Client: The target is a methylated-DNA-[protein]-cysteine S-methyltransferase DNA binding domain-containing protein from Terriglobia, and the starting binder is an 85-residue helical minibinder.
Target sequence: MSWLPVFRLVKRIPRGRVITYGDVARALRLPGGARSAGRAMAACPSGKGIPWYRVVGAGGRLLIREPYASLQRQLLRADGVTFLGARIDLKQHAWKITSARRKR
Starting binder sequence: GKKKVKKALEIFKSFISAALKYAKRGEEERAKEYHDVAENFFQAYVRRLRERGRKEGIKKFEKQWRKFKKALKKIRKKIRRKRRR

The predicted pose of the binder on its target:
Amino acid sequence: MSWLPVFRLVKRIPRGRVITYGDVARALRLPGGARSAGRAMAACPSGKGIPWYRVVGAGGRLLIREPYASLQRQLLRADGVTFLGARIDLKQHAWKITSARRKR
Amino acid sequence: GKKKVKKALEIFKSFISAALKYAKRGEEERAKEYHDVAENFFQAYVRRLRERGRKEGIKKFEKQWRKFKKALKKIRKKIRRKRRR
């Protein structure tokens, strides 16, 4: 199974925006839903500039374990993402896939 | 600005310090995890600095990365010597 379509979608997420594992799965019709999106993020190659950290859990939660959760939080903060406690303010930061590309 | 780069350097230093700590203890799995985290942070943050033309910030991160890799190499060499019979 190739995760390339997932990586291509994730590369489109703008700085300051996030998307959920569920949204990734729905956009790409991934078998296994959000869990498959999570597996794809865990398999993401490092050093390729893929902003894996912009994919988050439902409700803006960071679902990966330490120390990787701390990494994700700090990279998102560097993007200008704000947190309401432990959760990302999704009202402000959620990315809507349809707004990322104009259609003819 | 300079304040954000300083904070980012402190965060980066905490990741590399943890990697060195676990390496000294021979806890290779934990050391590898913090090494991975430090490397990811380094690559992502330096990319952001490059996009913004922040050459001074890049040099500071590269200096810390070089110091980390040198220190890690020394630790692993010491451990290999101790394990020989």
């Amino acid at each position: 199974m190739s995760w390339l379509p997932v990586f291509r979608l994730v590369k489109r997420i703008p700085r300051g925006r996030v998307i959920t594992y569920g949204d990734v799965a729905r956009a790409l019709r991934l078998p296994g839903g959000a869990r498959s999106a999570g597996r794809a993020m865990a398999a993401c190659p490092s050093g390729k500039g893929i902003p894996w950290y912009r994919v988050v859990g439902a409700g803006g939660r960071l679902l990966i374990r330490e120390p990787y959760a701390s990494l994700q939080r700090q990279l998102l903060r560097a993007d200008g993402v704000t947190f309401l406690g432990a959760r990302i303010d999704l009202k402000q930061h959620a990315w809507k896939i349809t707004s990322a590309r104009r259609k003819r | 600005g300079k304040k954000k780069v300083k904070k980012a350097l402190e965060i980066f230093k905490s990741f590399i310090s943890a990697a060195l700590k676990y390496a000294k203890r021979g806890e290779e799995e934990r050391a590898k995890e913090y090494h991975d985290v430090a490397e990811n942070f380094f690559q992502a943050y330096v990319r952001r600095l490059r996009e913004r033309g922040r050459k001074e910030g890049i040099k500071k991160f590269e200096k810390q990365w070089r110091k980390f890799k040198k220190a890690l190499k020394k630790i692993r060499k010491k451990i290999r010597r101790k394990r020989r019979r």
What does the site look like?

Consultant: Mostly helical and fairly greasy. Target Trp52, Tyr53, Pro67, Tyr68, Leu71, Leu75 and Ala78 offer nonpolar or aromatic surface, with Ser70, Gln74 and Arg77 among them. Loops add target Arg15, Ser46, Gly47 and Gly49. The binder's helix 2 does most of the work: Val37 and Phe41 sit over the greasy helices, and Glu33 and Glu51 pair with target Arg65 and Arg15. Helix 1 adds Ile11 and Phe15. Every verdict below rests on computed scores and modelled structures, not on measurements.

Client: Take the starting design as the reference. Is the Glu33→Val + Gln43→Leu + Arg48→His + Glu51→Trp variant predicted to improve on it?

Consultant: No, it is predicted to be a large step backward, so the reference stays. All four positions are on helix 2. In the reference, Glu33 and Glu51 form salt bridges with target Arg65 and Arg15, Gln43 hydrogen-bonds to the backbone of target Gly47, and Arg48 pairs with target Asp79. The variant has no reliable modelled placement, so its new contacts can't be read. Losing two acids that face target arginines is a likely reason, though the four mutations can't be separated.

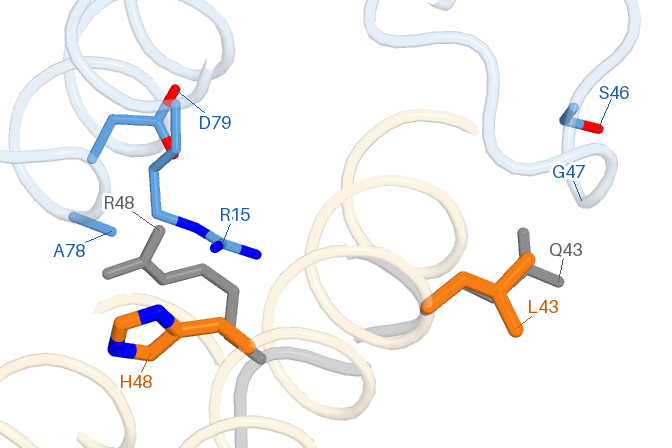
Close-up of Arg48→His and Gln43→Leu, old side chains gray and new ones orange, with target Arg15, Ser46, Gly47, Ala78 and Asp79 in blue. Here and below, any dashes link polar atoms that lie close in one sampled model; a bond that most other predictions lack is treated as absent in the text.

Client: Beneficial, detrimental or neutral: Tyr34→Asp?

Consultant: Detrimental, and strongly so by prediction; the reference is unchanged. Tyr34, on helix 2, lies against target Pro67. This mutation is alone, so the drop belongs to it. A small charged side chain probably can't replace an aromatic ring against proline, although the model gives no trustworthy pose in which to check.

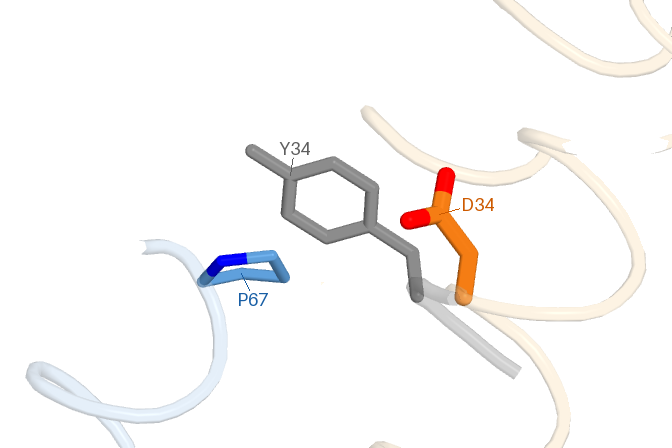
Close-up of Tyr34→Asp, laid onto the earlier design's pose, with target Pro67.

Client: Which describes Asp36→Leu + Ala44→Asp + Arg48→Lys + Glu51→Asp better, a stronger binder than the reference or a weaker one?

Consultant: A much weaker one, as predicted, and it is not carried forward. On helix 2 of the reference, Asp36 hydrogen-bonds to target Tyr68, Ala44 touches target Leu75, Arg48 pairs with target Asp79, and Glu51 pairs with target Arg15. The variant's position on the target is too uncertain to interpret. One plausible problem is Ala44→Asp, which puts a charge beside a leucine, but nothing here isolates it.

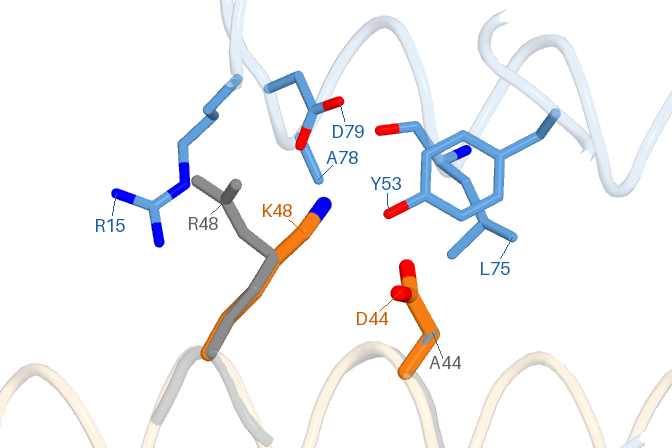
Close-up of Arg48→Lys and Ala44→Asp, laid onto the earlier design's pose, with target Arg15, Tyr53, Leu75, Ala78 and Asp79.

Client: How do you evaluate Ala44→Met + Arg48→Ala: better, worse or equivalent?

Consultant: Worse binder, by prediction, so the reference holds. Met44 reaches more of the target than Ala44 did, touching target Gly49 and Tyr53 as well as Leu75, and the unchanged Asn40 gains a hydrogen bond to target Trp52. Against that, Ala48 touches nothing, giving up Arg48's salt bridge with target Asp79 and its hydrogen bond to the backbone of target Ala78. Binder Asp36 also loses its hydrogen bond to target Tyr68. The lost polar contacts may outweigh the added packing, but the pair was tried together.

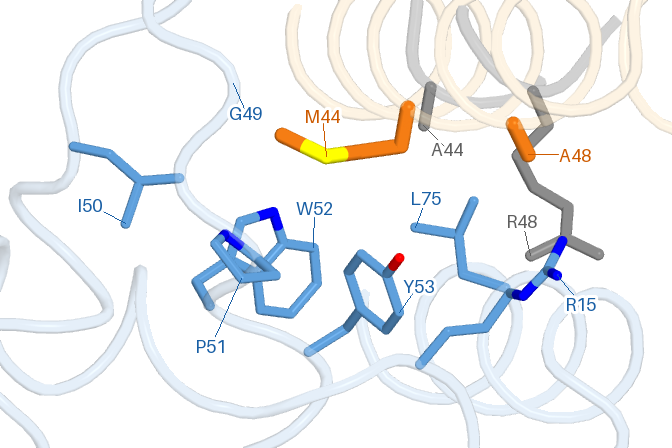
Close-up of Ala44→Met and Arg48→Ala, with target Arg15, Gly49, Ile50, Pro51, Trp52, Tyr53 and Leu75.

Client: Is the Phe15→Glu + Arg30→Ala variant predicted to be an improvement?

Consultant: No, it is predicted to be far worse, and the reference remains. Phe15, on helix 1, rests against target Ser70 close to Leu71; Arg30, on helix 2, has no steady target contact. The variant can't be placed with confidence. Swapping a greasy ring for a charge at the interface is the likelier cause, though Arg30→Ala came with it.

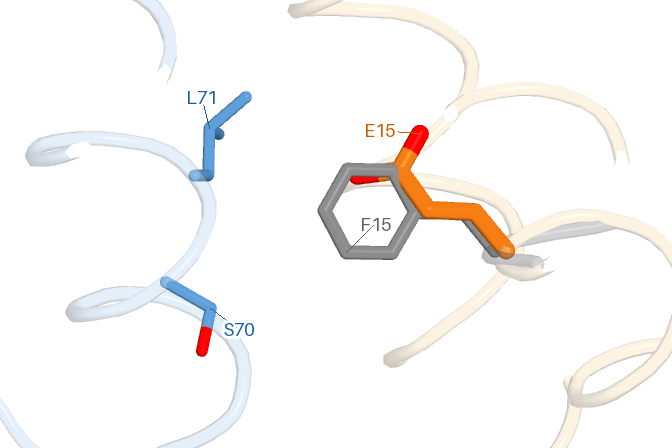
Close-up of Phe15→Glu, laid onto the earlier design's pose, with target Ser70 and Leu71.

Client: What label fits Ile16→Met?

Consultant: Beneficial, in the prediction, so Met16 joins the reference. It is a single mutation on helix 1, and neither the old nor the new side chain touches the target. The contacts therefore don't explain the gain. Both residues are nonpolar, so any effect may run through the binder's own packing.

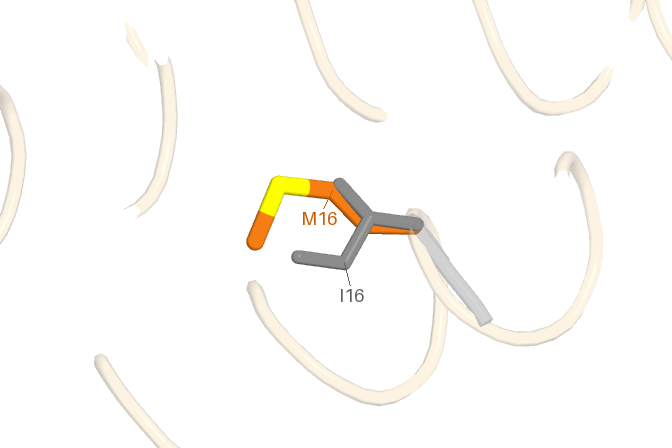
Close-up of Ile16→Met, with no target residue near enough to be drawn.

Client: With Met16 in place, is Arg47→Thr a stronger binder or a weaker one?

Consultant: A weaker one, the model predicts, so Arg47 stays. On helix 2, Arg47 lies against target Gly49, whereas Thr47 has no steady contact. Threonine is much shorter, which probably leaves it out of reach of the loop.

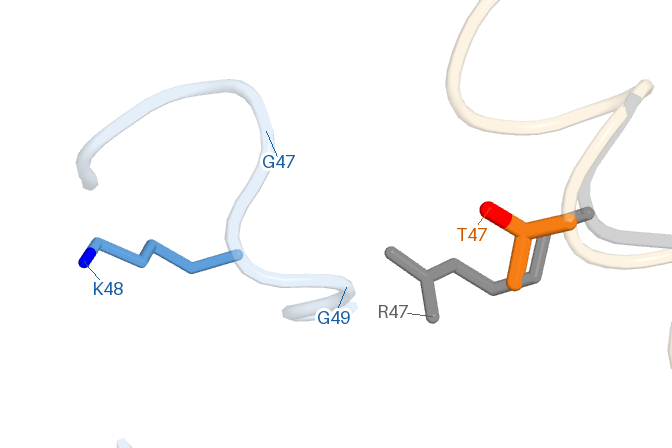
Close-up of Arg47→Thr, with target Gly47, Lys48 and Gly49.

Client: And Lys7→Arg + Arg48→Leu: better, worse or equivalent?

Consultant: Better binder, by prediction, and both mutations enter the reference. Position 7, on helix 1, has no steady target contact before or after. On helix 2, Arg48 paired with target Asp79 but also sat close to target Arg15, like charge near like. Leu48 gives up the salt bridge and lies against Arg15 instead. Removing that repulsion while keeping enough bulk for contact may be what helps, though Lys7→Arg came along too.

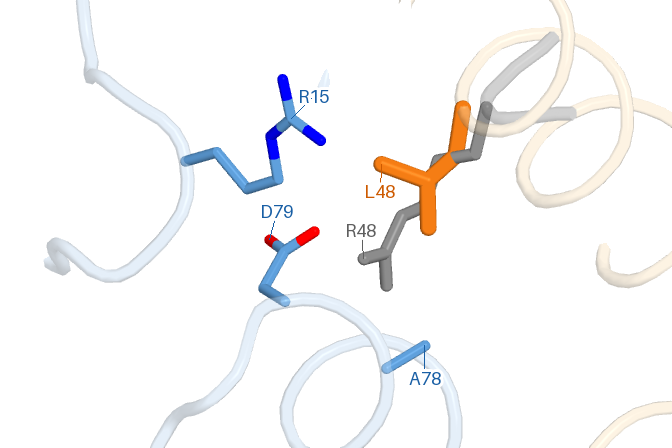
Close-up of Arg48→Leu, with target Arg15, Ala78 and Asp79.

Client: Does Glu33→Asp + Tyr34→Trp + Gln43→Ser + Arg47→His improve on this reference?

Consultant: No, the prediction is a large step backward, and none of the four is kept. Much of the local contact survives on helix 2: Asp33 still pairs with target Arg65 and adds a hydrogen bond to target Tyr68, Trp34 still covers target Pro67, and Ser43 still hydrogen-bonds to the backbone of target Gly47. But His47 loses Arg47's contacts with target Gly47 and Gly49, and the unchanged Leu48 and Glu51 both let go of target Arg15. That loss around Arg15 may matter most; which mutation causes it is unclear.

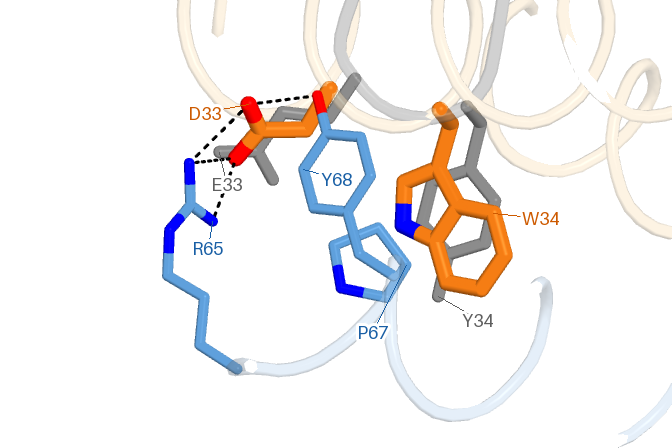
Close-up of Glu33→Asp and Tyr34→Trp, with target Arg65, Pro67 and Tyr68.

Client: Beneficial, detrimental or neutral: Arg25→Lys + Glu33→Gln + Asn40→Gln + Ala44→Val?

Consultant: Beneficial, as predicted, and all four carry forward. Lys25, on helix 1, touches nothing on the target, as Arg25 did before it. The rest are on helix 2. Gln33 drops the salt bridge with target Arg65 but lies against target Tyr68 as well as Pro67. Gln40 keeps target Leu71 and adds a hydrogen bond to target Trp52. Val44 keeps target Leu75 and adds Tyr53. Binder Gln43 and Arg47 lose their loop contacts. A better fit to the aromatic surface may outweigh those losses, but no single mutation can claim the gain.

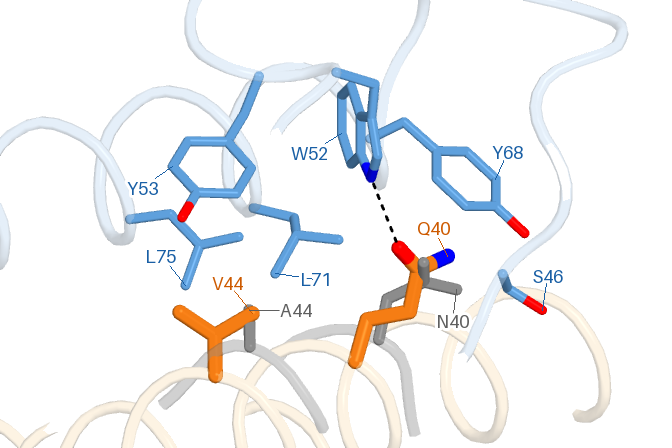
Close-up of Asn40→Gln and Ala44→Val, with target Ser46, Trp52, Tyr53, Tyr68, Leu71 and Leu75.

Client: Against that reference, is Lys6→Arg + Val37→Ala + Phe41→Tyr + Arg47→Lys stronger or weaker?

Consultant: Neither; it is predicted to bind about equally, so the reference stays. Position 6, on helix 1, is off the interface. On helix 2, Ala37 loses target Tyr68 but keeps Pro67 and Leu71, Tyr41 keeps all of Phe41's contacts with target Leu71, Gln74 and Leu75, and Lys47 gives up only a marginal touch on target Gly49. With the main greasy contacts kept, little change is reasonable.

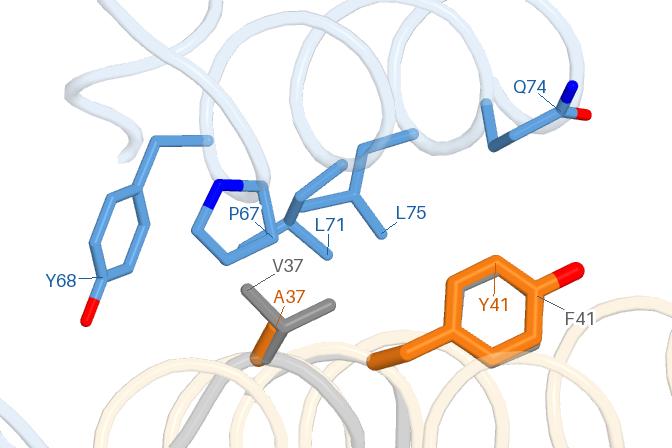
Close-up of Phe41→Tyr and Val37→Ala, with target Pro67, Tyr68, Leu71, Gln74 and Leu75.

Client: Evaluate Arg7→Glu + Val44→Leu + Glu51→Trp + Arg52→Glu.

Consultant: Worse binder, by prediction, and the reference is kept. That is surprising on contacts alone. Glu7 on helix 1 and Glu52 on helix 2 turn like-charge encounters into salt bridges with target Arg77 and Arg15, and Leu44 adds target Gly49 to Val44's contacts. On the other side, Trp51 only lies against target Arg15, where Glu51 formed a salt bridge, and binder Gln33 loses target Tyr68. The contacts don't settle why the balance is negative.

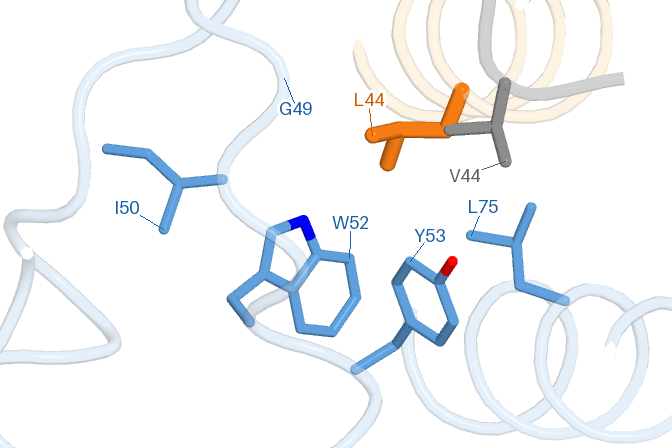
Close-up of Val44→Leu, with target Gly49, Ile50, Trp52, Tyr53 and Leu75.

Client: Is Ala18→Lys predicted to be an improvement?

Consultant: No, roughly equal in the prediction, so Ala18 stays. This helix 1 position has no steady target contact with either side chain, which fits the lack of effect.

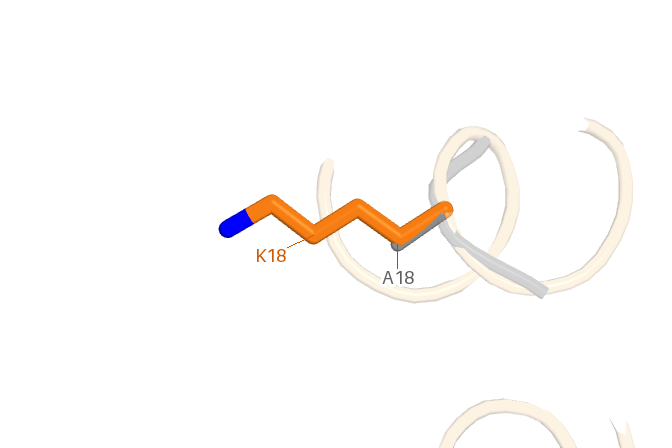
Close-up of Ala18→Lys, with no target residue near enough to be drawn.

Client: What label would you give Arg30→Lys?

Consultant: Neutral, by prediction, and it is not adopted. Position 30 on helix 2 is clear of the target, and the mutation keeps its positive charge. The model also no longer shows binder Arg7 crowding target Arg77, but that brings no visible gain.

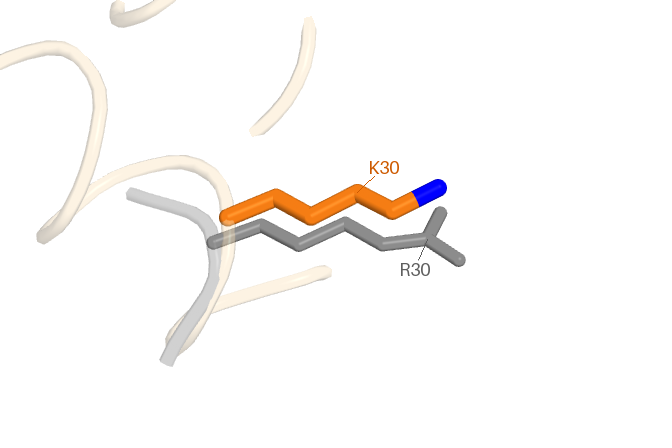
Close-up of Arg30→Lys, with no target residue near enough to be drawn.

Client: Val37→Ala + Gln43→Met + Leu48→Tyr + Glu51→Lys: stronger or weaker?

Consultant: Much weaker, as predicted, and the reference is unchanged. All four are on helix 2. Ala37 keeps only target Pro67, losing Tyr68 and Leu71. Met43 touches target Gly47 as marginally as Gln43 did, and Tyr48 still lies against target Arg15. Lys51 replaces Glu51's salt bridge with no steady contact. Putting a positive charge near Arg15 is a likely contributor, though not an isolated one.

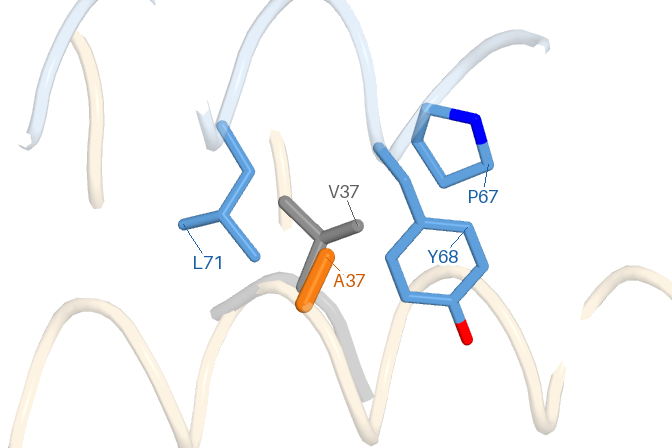
Close-up of Val37→Ala in this four-mutation variant, with target Pro67, Tyr68 and Leu71.

Client: Evaluate Ser14→Gly + Val37→Ala: better, worse or equivalent?

Consultant: Equivalent, by prediction, so neither is adopted. Position 14, on helix 1, doesn't meet the target. Ala37 loses target Tyr68 but holds Pro67 and Leu71, while binder Gln40 gains contact with target Trp52. Those small shifts may cancel out.

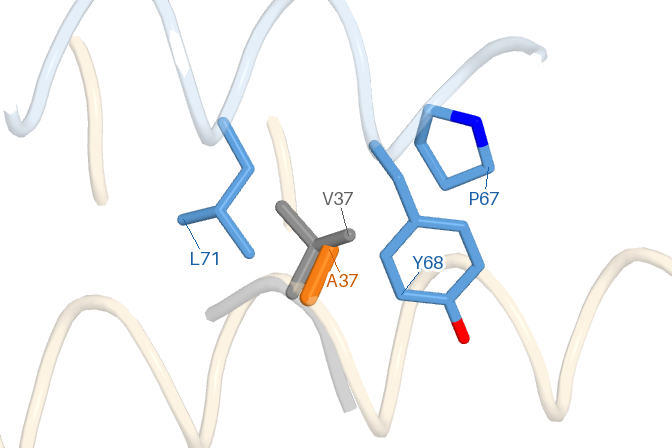
Close-up of Val37→Ala in the variant that also carries Ser14→Gly, with target Pro67, Tyr68 and Leu71.

Client: Which design finishes best?

Consultant: The reference carrying Lys7→Arg, Ile16→Met, Arg25→Lys, Glu33→Gln, Asn40→Gln, Ala44→Val and Arg48→Leu. It is predicted to be far better than the starting design.
Final binder sequence: GKKKVKRALEIFKSFMSAALKYAKKGEEERAKQYHDVAEQFFQVYVRLLRERGRKEGIKKFEKQWRKFKKALKKIRKKIRRKRRR

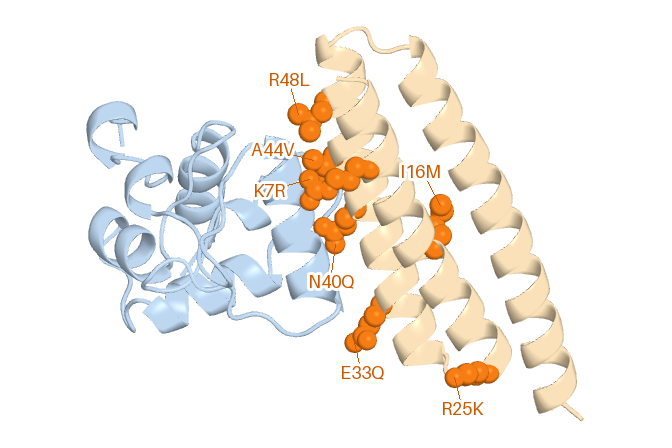
The whole final complex, target pale blue and binder pale orange, with side chains that differ from the start as orange spheres.

Client: So what does this target want from a binder?

Consultant: The predictions favor a mostly nonpolar helix 2 face with a few well-placed polar groups. Keep Tyr34 against target Pro67: aspartate alone is heavily penalized there, and tryptophan appears only in a losing combination. Keep Phe41, or perhaps tyrosine, over target Leu71, Gln74 and Leu75, and a greasy ring at 15 on helix 1. Position 37 seems to tolerate alanine, but valine covers more.

At 44, a mid-sized nonpolar side chain such as valine suits target Tyr53 and Leu75; larger ones add contacts but appear only in losing combinations. At 48, leucine against target Arg15 looks best, while alanine is too small to reach. Keep Glu51 to pair with Arg15, since every replacement sits in a losing combination. Glutamine at 33 and 40 suits target Tyr68 and Trp52, though both arrived in one group.

Avoid charge against the greasy helices and added positive charge near Arg15. Expect little from surface changes such as those at 18 and 30, but don't dismiss positions off the interface: Ile16→Met is a predicted gain that no contact explains.